Designing a minibinder for a WYL domain-containing protein from Burkholderiales

Target sequence: MRRRKHIKLRLQYSDAQDQPSERTVRPLGCFYWGKVWTLVAWCEARHAFRSFRIDRMVEVQAVEGAGGAFRDEPGKTLADFLRSVLPIDEQARFLPYFE

Starting binder sequence: QRLAALRLYEFLRRYGLIESEPDPLAEEIAEALERQDTEEGVVRVIAEFAPRLRAARRASGSRRPYGSPREAAYYALLQ

Folding the sequences together gives this model.
């Protein structure tokens, strides 16, 4: 029961064009690509999954208070993300590790 | 299950999908994430390492986010 709640993040982010933005996101997983790390998250404002380069995060803060807590929600989980982007033959290979 | 998501790096390495030589900073981040039992701990790790990762990218001569063609394929899929 205790300590199973997840925490939303507030990101101060600088995109590839050096344009600043602030995002509130549900962090889902960190991925390494040989040079950079990315955070896959559900972006609250966009109602969509987004990948964020960690090296482009100017600031990262936990969202405090009741509004910062979240639980896994169907349609907004890491597994849902992977199903939406991976070819079907890759899904059987990778999803067991993330469900 | 959340630790499984943080271990994608280890899975990709184990199955030969990441061909680049281990980056000491990447290994340090992976170990720090593995040690976290709480979401607050994961946030702290990301916050600590973001400026270090930014400095490393600025020092790099390459702007490519991946180290190999295989990594590039999965990078493209997950963006």
């Amino acid at each position: 029961m205790r300590r199973r709640k997840h925490i939303k993040l507030r990101l101060q982010y600088s995109d590839a064009q050096d344009q600043p933005s602030e995002r509130t996101v549900r962090p889902l997983g960190c991925f390494y690509w040989g040079k950079v790390w990315t955070l896959v998250a559900w972006c609250e404002a966009r109602h969509a999954f987004r990948s964020f380069r960690i090296d482009r995060m100017v600031e990262v803060q936990a969202v405090e208070g009741a509004g910062g807590a979240f639980r896994d929600e169907p349609g907004k989980t890491l597994a849902d993300f992977l199903r939406s982007v991976l070819p079907i033959d890759e899904q059987a290979r990778f999803l067991p590790y993330f469900e | 299950q959340r630790l499984a998501a943080l271990r994608l790096y280890e899975f990709l390495r184990r199955y030969g999908l990441i061909e680049s030589e281990p980056d000491p900073l990447a290994e340090e981040i992976a170990e720090a994430l593995e040690r976290q039992d709480t979401e607050e701990g994961v946030v702290r790790v990301i916050a600590e390492f973001a400026p270090r990762l930014r400095a490393a990218r600025r020092a790099s001569g390459s702007r490519r986010p991946y180290g190999s063609p295989r990594e590039a394929a999965y990078y493209a899929l997950l963006q």

Every structure and binding outcome described here is a computational prediction, not a measurement.

Step 1. How do L17I, A47L, P65W and L77Q change binding to the target? Prediction: They erode it sharply, leaving no reliable pose. In the starting design, loop residue Pro65 makes backbone hydrogen bonds with target Lys35 and Val36, and Leu77 rests on target Pro87. Replacing the rigid proline may disturb that pairing, but any of the four changes could be responsible.

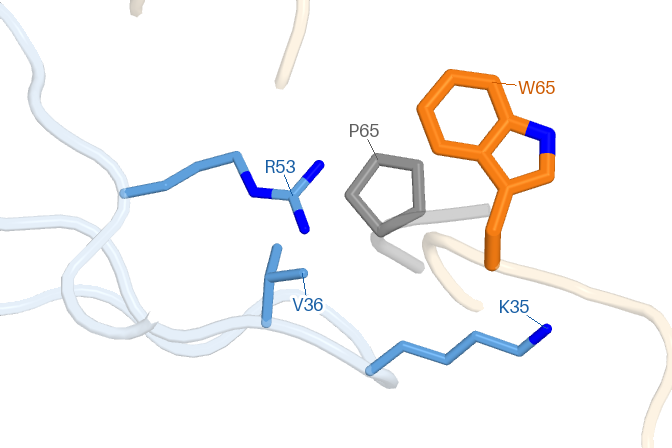
P65W near target Lys35, Val36 and Arg53, with the old side chain gray, the new one orange and target residues blue. These views use one predicted model apiece and draw its polar contacts as dashes; some don't hold up in repeat predictions, and the text doesn't count them.

Step 2. True or false: do A4P, Y15W, R57I and Y75L strengthen binding? Prediction: False; binding gets far weaker, with no dependable pose. Binder Ala4 and Tyr15 only graze the target, while Arg57 lies against target Val36 and Asp55, and Tyr75 against target Trp33. Removing the charge repulsion between Arg57 and target Arg53 is evidently not enough to rescue this combination.

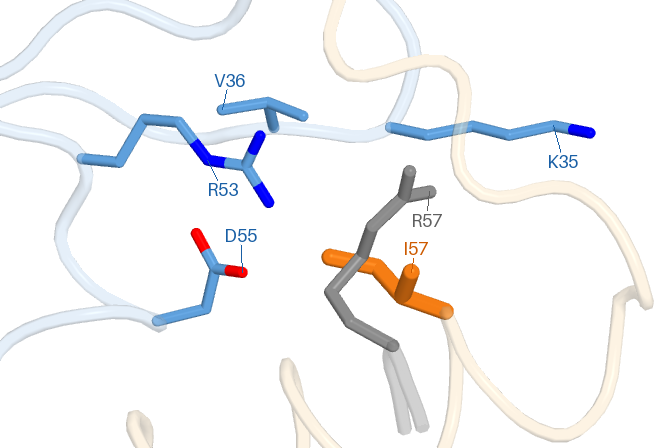
R57I beside target Lys35, Val36, Arg53 and Asp55.

Step 3. Weaker or stronger: the binder with R2Y and I29A? Prediction: Much weaker, and its placement is uncertain. Binder Arg2 has no lasting contact to lose, but Ile29, in helix 2, leans on target Trp37. Alanine may be too short to cover that ring.

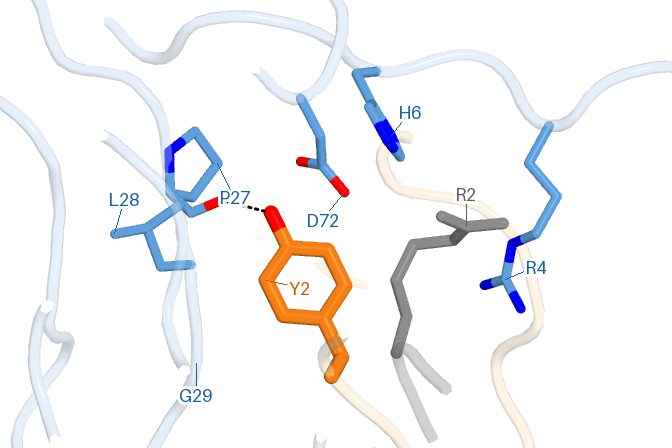
R2Y near target Arg4, His6, Pro27 and Leu28.

Step 4. Would the variant with A5F and Q79L be a stronger or a weaker candidate? Prediction: Far weaker, it seems, with no trustworthy pose. Binder Ala5 only brushes target Cys30, and the terminal Gln79 brushes target Trp33, Thr38 and Ser51. Such light contacts do not explain the loss.

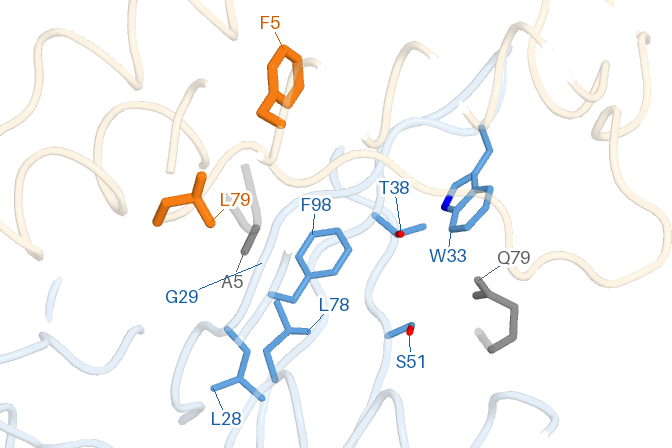
Q79L and A5F on the earlier design's pose, near target Leu28, Gly29, Trp33, Thr38 and Ser51.

Step 5. Do Y66R and Q79E reduce how well the binder holds the target? Prediction: Yes, the hold is greatly reduced, and no convincing pose emerges. The binder gives up loop residue Tyr66 against target Trp33 and adds a negative charge at its lightly engaged tip. Either could matter, and the starting design remains the current lead.

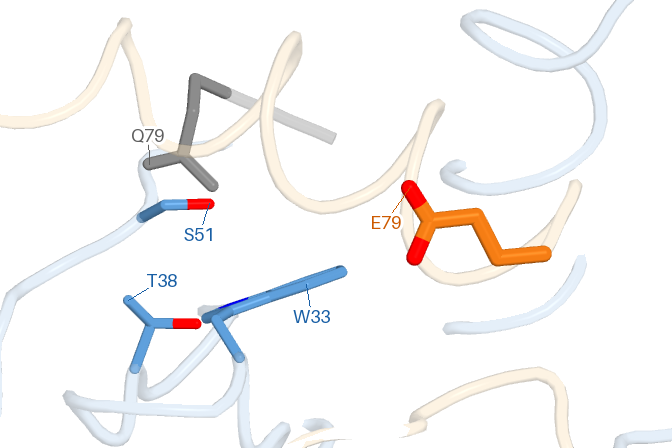
Q79E on the earlier design's pose, near target Trp33, Thr38 and Ser51.

Step 6. What does L78F do to binding? Prediction: It boosts binding. At the end of helix 4, binder Phe78 keeps leucine's partners, target Phe31, Trp33, Phe81, Leu82 and Val85, and its backbone hydrogen bond to target Ser51. The larger, flat ring probably fills this aromatic pocket better. The variant becomes the current lead.

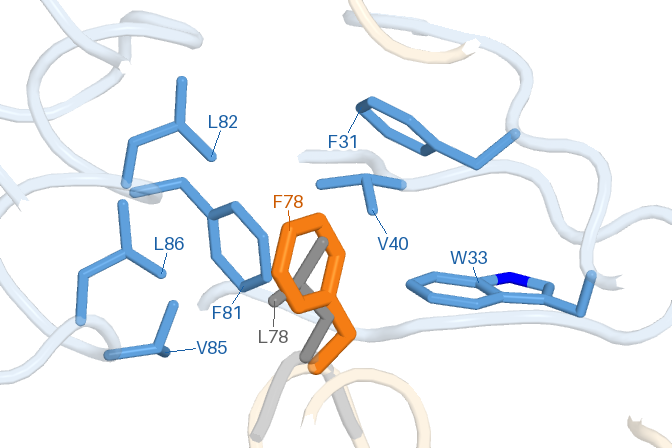
L78F among target Phe31, Trp33, Val40, Phe81, Leu82 and Val85.

Step 7. True or false: do F11S and I29M strengthen binding? Prediction: True, binding improves. In binder helix 1, Ser11 gives up phenylalanine's contacts with target Phe94 and Tyr97, while the flexible Met29 keeps target Trp37 and also reaches Ile54. That reach may help, though the two effects cannot be separated. Both changes carry forward.

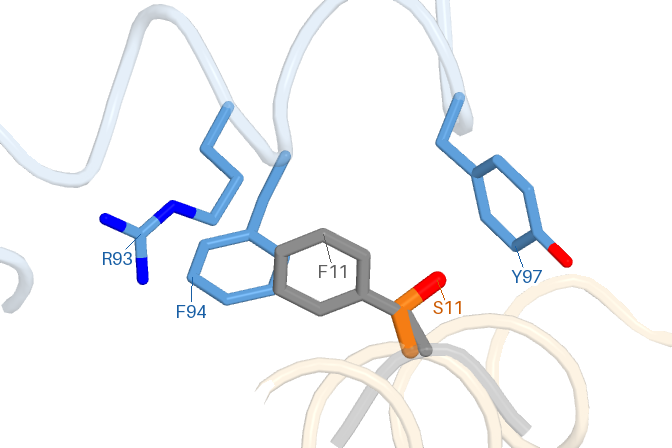
F11S near target Arg93, Phe94 and Tyr97.

Step 8. Weaker or stronger: the binder with A5P, L8N, L12M and A73R? Prediction: Stronger. Binder Met12 settles against target Phe31, Tyr32 and Trp33, where leucine made only glancing contacts. Arg73, in helix 4, gains a salt bridge to target Glu90. Asn8 retains target Phe31 and Phe98, Pro5 touches lightly, and the unchanged Leu6 picks up target Pro27 and Leu28. Fuller packing and the charge pair may both contribute, and all four changes join the current lead.

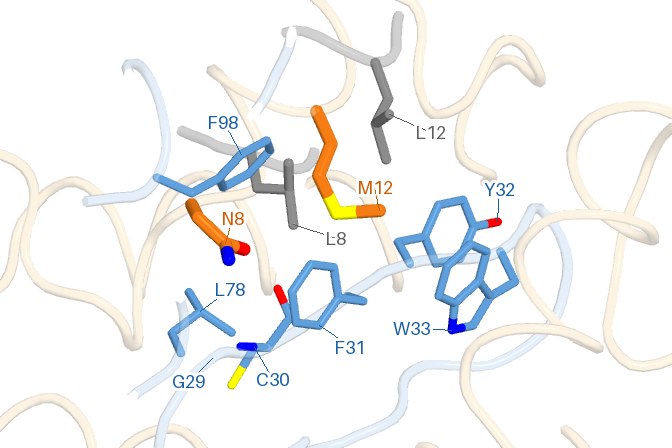
L8N and L12M near target Cys30, Phe31, Tyr32 and Trp33, with the old binder laid onto the new pose.

Step 9. Would the variant with A4Q, I18M, A26W and E71T be a stronger or a weaker candidate? Prediction: Much weaker, it seems. Binder Trp26 adds target Trp37 to alanine's contact with Tyr32, Met18 stays on target Tyr32, and Gln4 finds no stable partner. Thr71 only skims target Trp33, which glutamate lay against. The pose shifts and binder Leu6 and Asn8 lose contacts, perhaps because of the added bulk at 26 or the shorter side chain at 71.

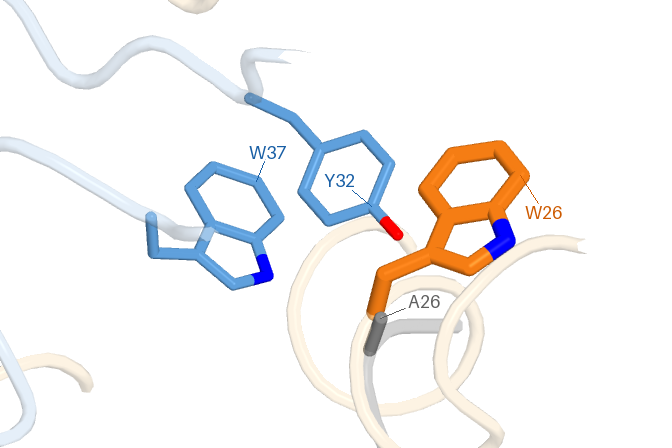
A26W beside target Tyr32 and Trp37.

Step 10. Do D23W and Y75I loosen the binder's hold? Prediction: Yes, the hold is reduced. Binder loop residue Trp23 gains target Lys35, and Ile75 still meets target Trp33. Elsewhere, contacts rearrange, with binder Asn8 leaving target Phe31 and Phe98. Isoleucine may cover a tryptophan less well than tyrosine does, but neither change is tested alone.

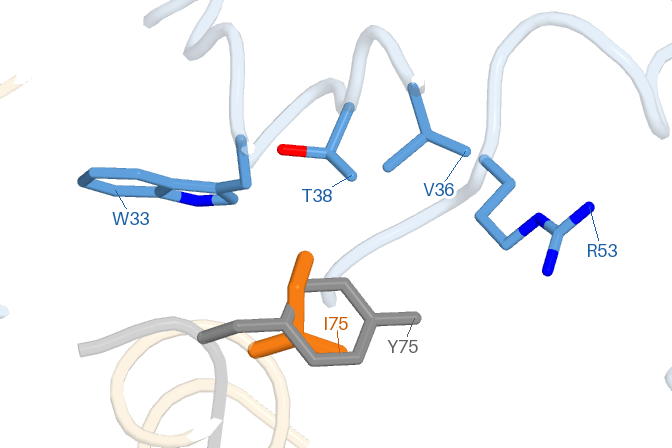
Y75I near target Trp33, Val36, Thr38 and Arg53.

Step 11. How do A4R and L6F change binding? Prediction: They boost it. In the binder's opening loop, Arg4 goes beyond alanine's faint contact to hydrogen-bond with the backbone of target Pro96 and lie against Tyr97. Phe6 extends leucine's coverage of target Pro27 and Leu28 to Gly29 and Cys30. Binder Pro5 and Asn8 also gain hydrogen bonds to the target Cys30 backbone, suggesting that the whole segment sits better along this strand. Both changes enter the current lead.

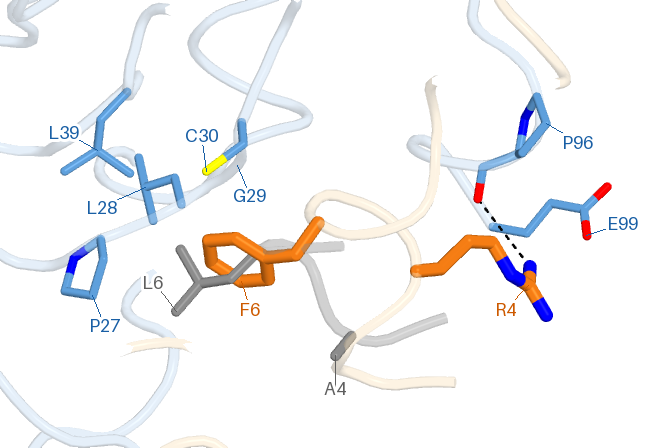
L6F and A4R near target Pro27, Leu28, Gly29, Cys30 and Pro96.

Step 12. True or false: do E39A and F78D strengthen binding? Prediction: False; binding gets weaker. In binder helix 3, Ala39 loses glutamate's hydrogen bonds to target His6 and the Ile7 backbone. Asp78 hydrogen-bonds to target Trp33, Thr38 and Ser51 but abandons Phe31, Val40, Phe81, Leu82 and Val85. Polar bonds probably repay little of the cost of placing a charge in a greasy pocket, although E39A may share the blame.

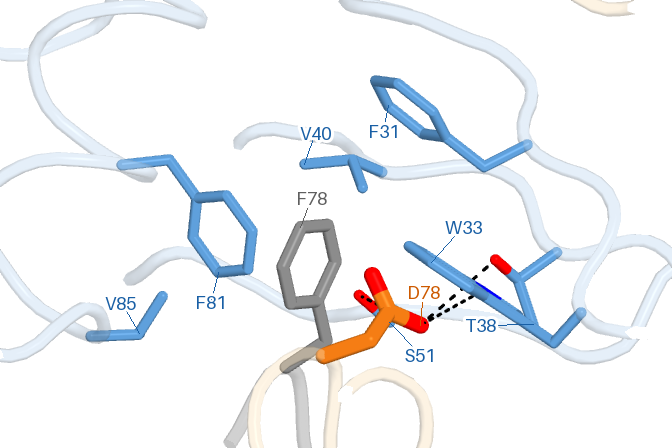
F78D among target Phe31, Trp33, Thr38, Val40 and Ser51.

Step 13. Weaker or stronger: the binder with N8D and E71A? Prediction: Far weaker. Binder Asn8 hydrogen-bonds to the target Cys30 backbone and touches Phe31, while Glu71, in helix 4, rests on target Trp33. Neither replacement keeps a lasting contact, and the pose moves. Aspartate lacks asparagine's hydrogen-bond donor and alanine lacks glutamate's reach, so both may contribute.

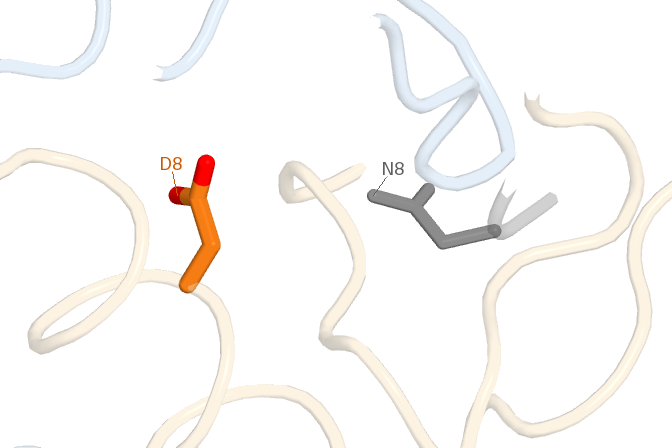
N8D with the old binder laid onto the new pose and no target residue near enough to draw.

Step 14. Would the variant with R4K, F6L, D37E and E39D be a stronger or a weaker candidate? Prediction: Weaker, it seems. Binder Lys4 loses target Pro96 and Tyr97, and Leu6 no longer reaches target Cys30. Asp39 keeps the hydrogen bond to target His6 but not the one to the Ile7 backbone, while binder position 37 stays out of contact. Even conservative swaps appear to cost something when length and shape matter.

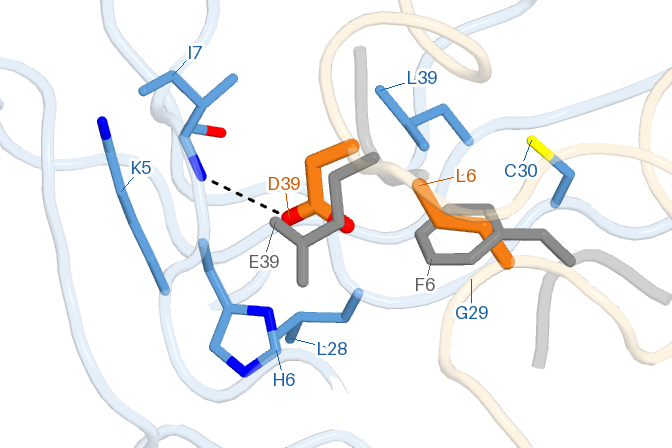
F6L and E39D near target His6, Ile7, Leu28, Gly29 and Cys30.

Step 15. Does E71R reduce how well the binder holds on? Prediction: Yes, the hold is greatly reduced. Binder Arg71 loses glutamate's contact with target Trp33, the pose shifts, and binder Arg4 and Pro5 lose their hydrogen bonds to the target. Here a single change is responsible. Threonine and alanine at 71 also accompany shifted poses, suggesting that glutamate's shape or charge helps seat the binder.

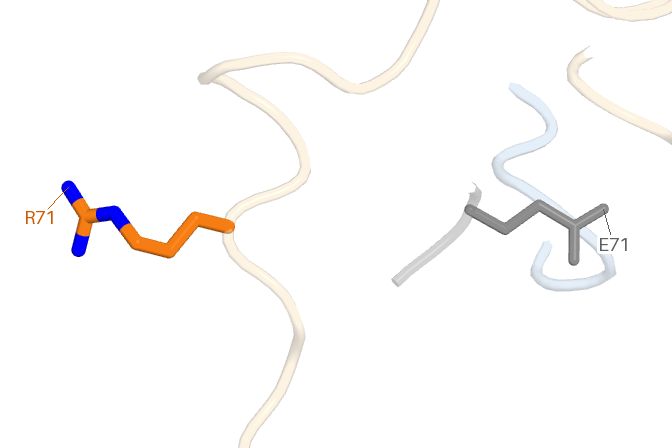
E71R with the old binder laid onto the new pose and no target residue within drawing range.

Step 16. What do Y75F and F78W do to binding? Prediction: They erode it. Binder Phe75 stays on target Trp33, while Trp78 keeps most of its pocket but trades target Val40 for Leu86. Tryptophan may be too bulky, or the lost tyrosine hydroxyl may matter; the contacts do not settle it.

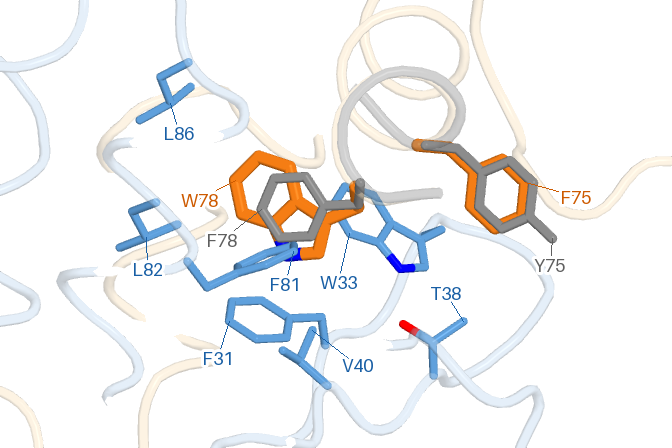
F78W and Y75F among target Phe31, Trp33, Val40, Phe81 and Leu86.

The best design is the one from step 11, carrying A4R, A5P, L6F, L8N, F11S, L12M, I29M, A73R and L78F. It is predicted to bind far better than the starting design, with a confidently modelled interface.

Final binder sequence: QRLRPFRNYESMRRYGLIESEPDPLAEEMAEALERQDTEEGVVRVIAEFAPRLRAARRASGSRRPYGSPREARYYALFQ

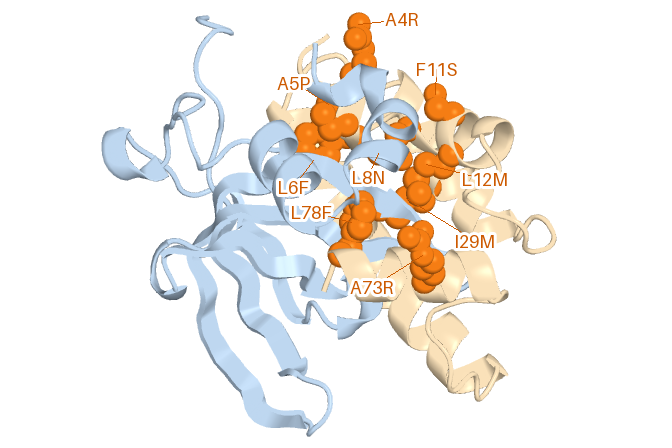
The final complex, with the target pale blue, the binder pale orange and side chains that differ from the start as orange spheres.

The predictions favor a binder that covers the target's aromatic stretch from Phe31 to Trp37. The clearest preferences, each tested alone, are phenylalanine over leucine at binder position 78, in the hydrophobic pocket, and glutamate over arginine at 71, against target Trp33. Binder Tyr74 and Tyr75 also cover Trp33, and Met12 and Met29 supply flexible nonpolar contacts with target Phe31 and Trp37, respectively.

Around this core, with evidence only from combined changes, the predictions favor a ring at binder position 6 along target Pro27 to Cys30, and a neutral hydrogen-bond donor at 8. They also favor long charged side chains on the binder: Arg4 reaching the target Pro96 backbone, Glu39 at target His6 and Ile7, and Arg73 opposite target Glu90. They argue against replacing binder Glu71 and suggest caution with acids at 8 or 78, tryptophan at 26 or 78, alanine at 29, and substitutes for Tyr75. Added contacts offer little when the rest of the modelled interface slips out of place.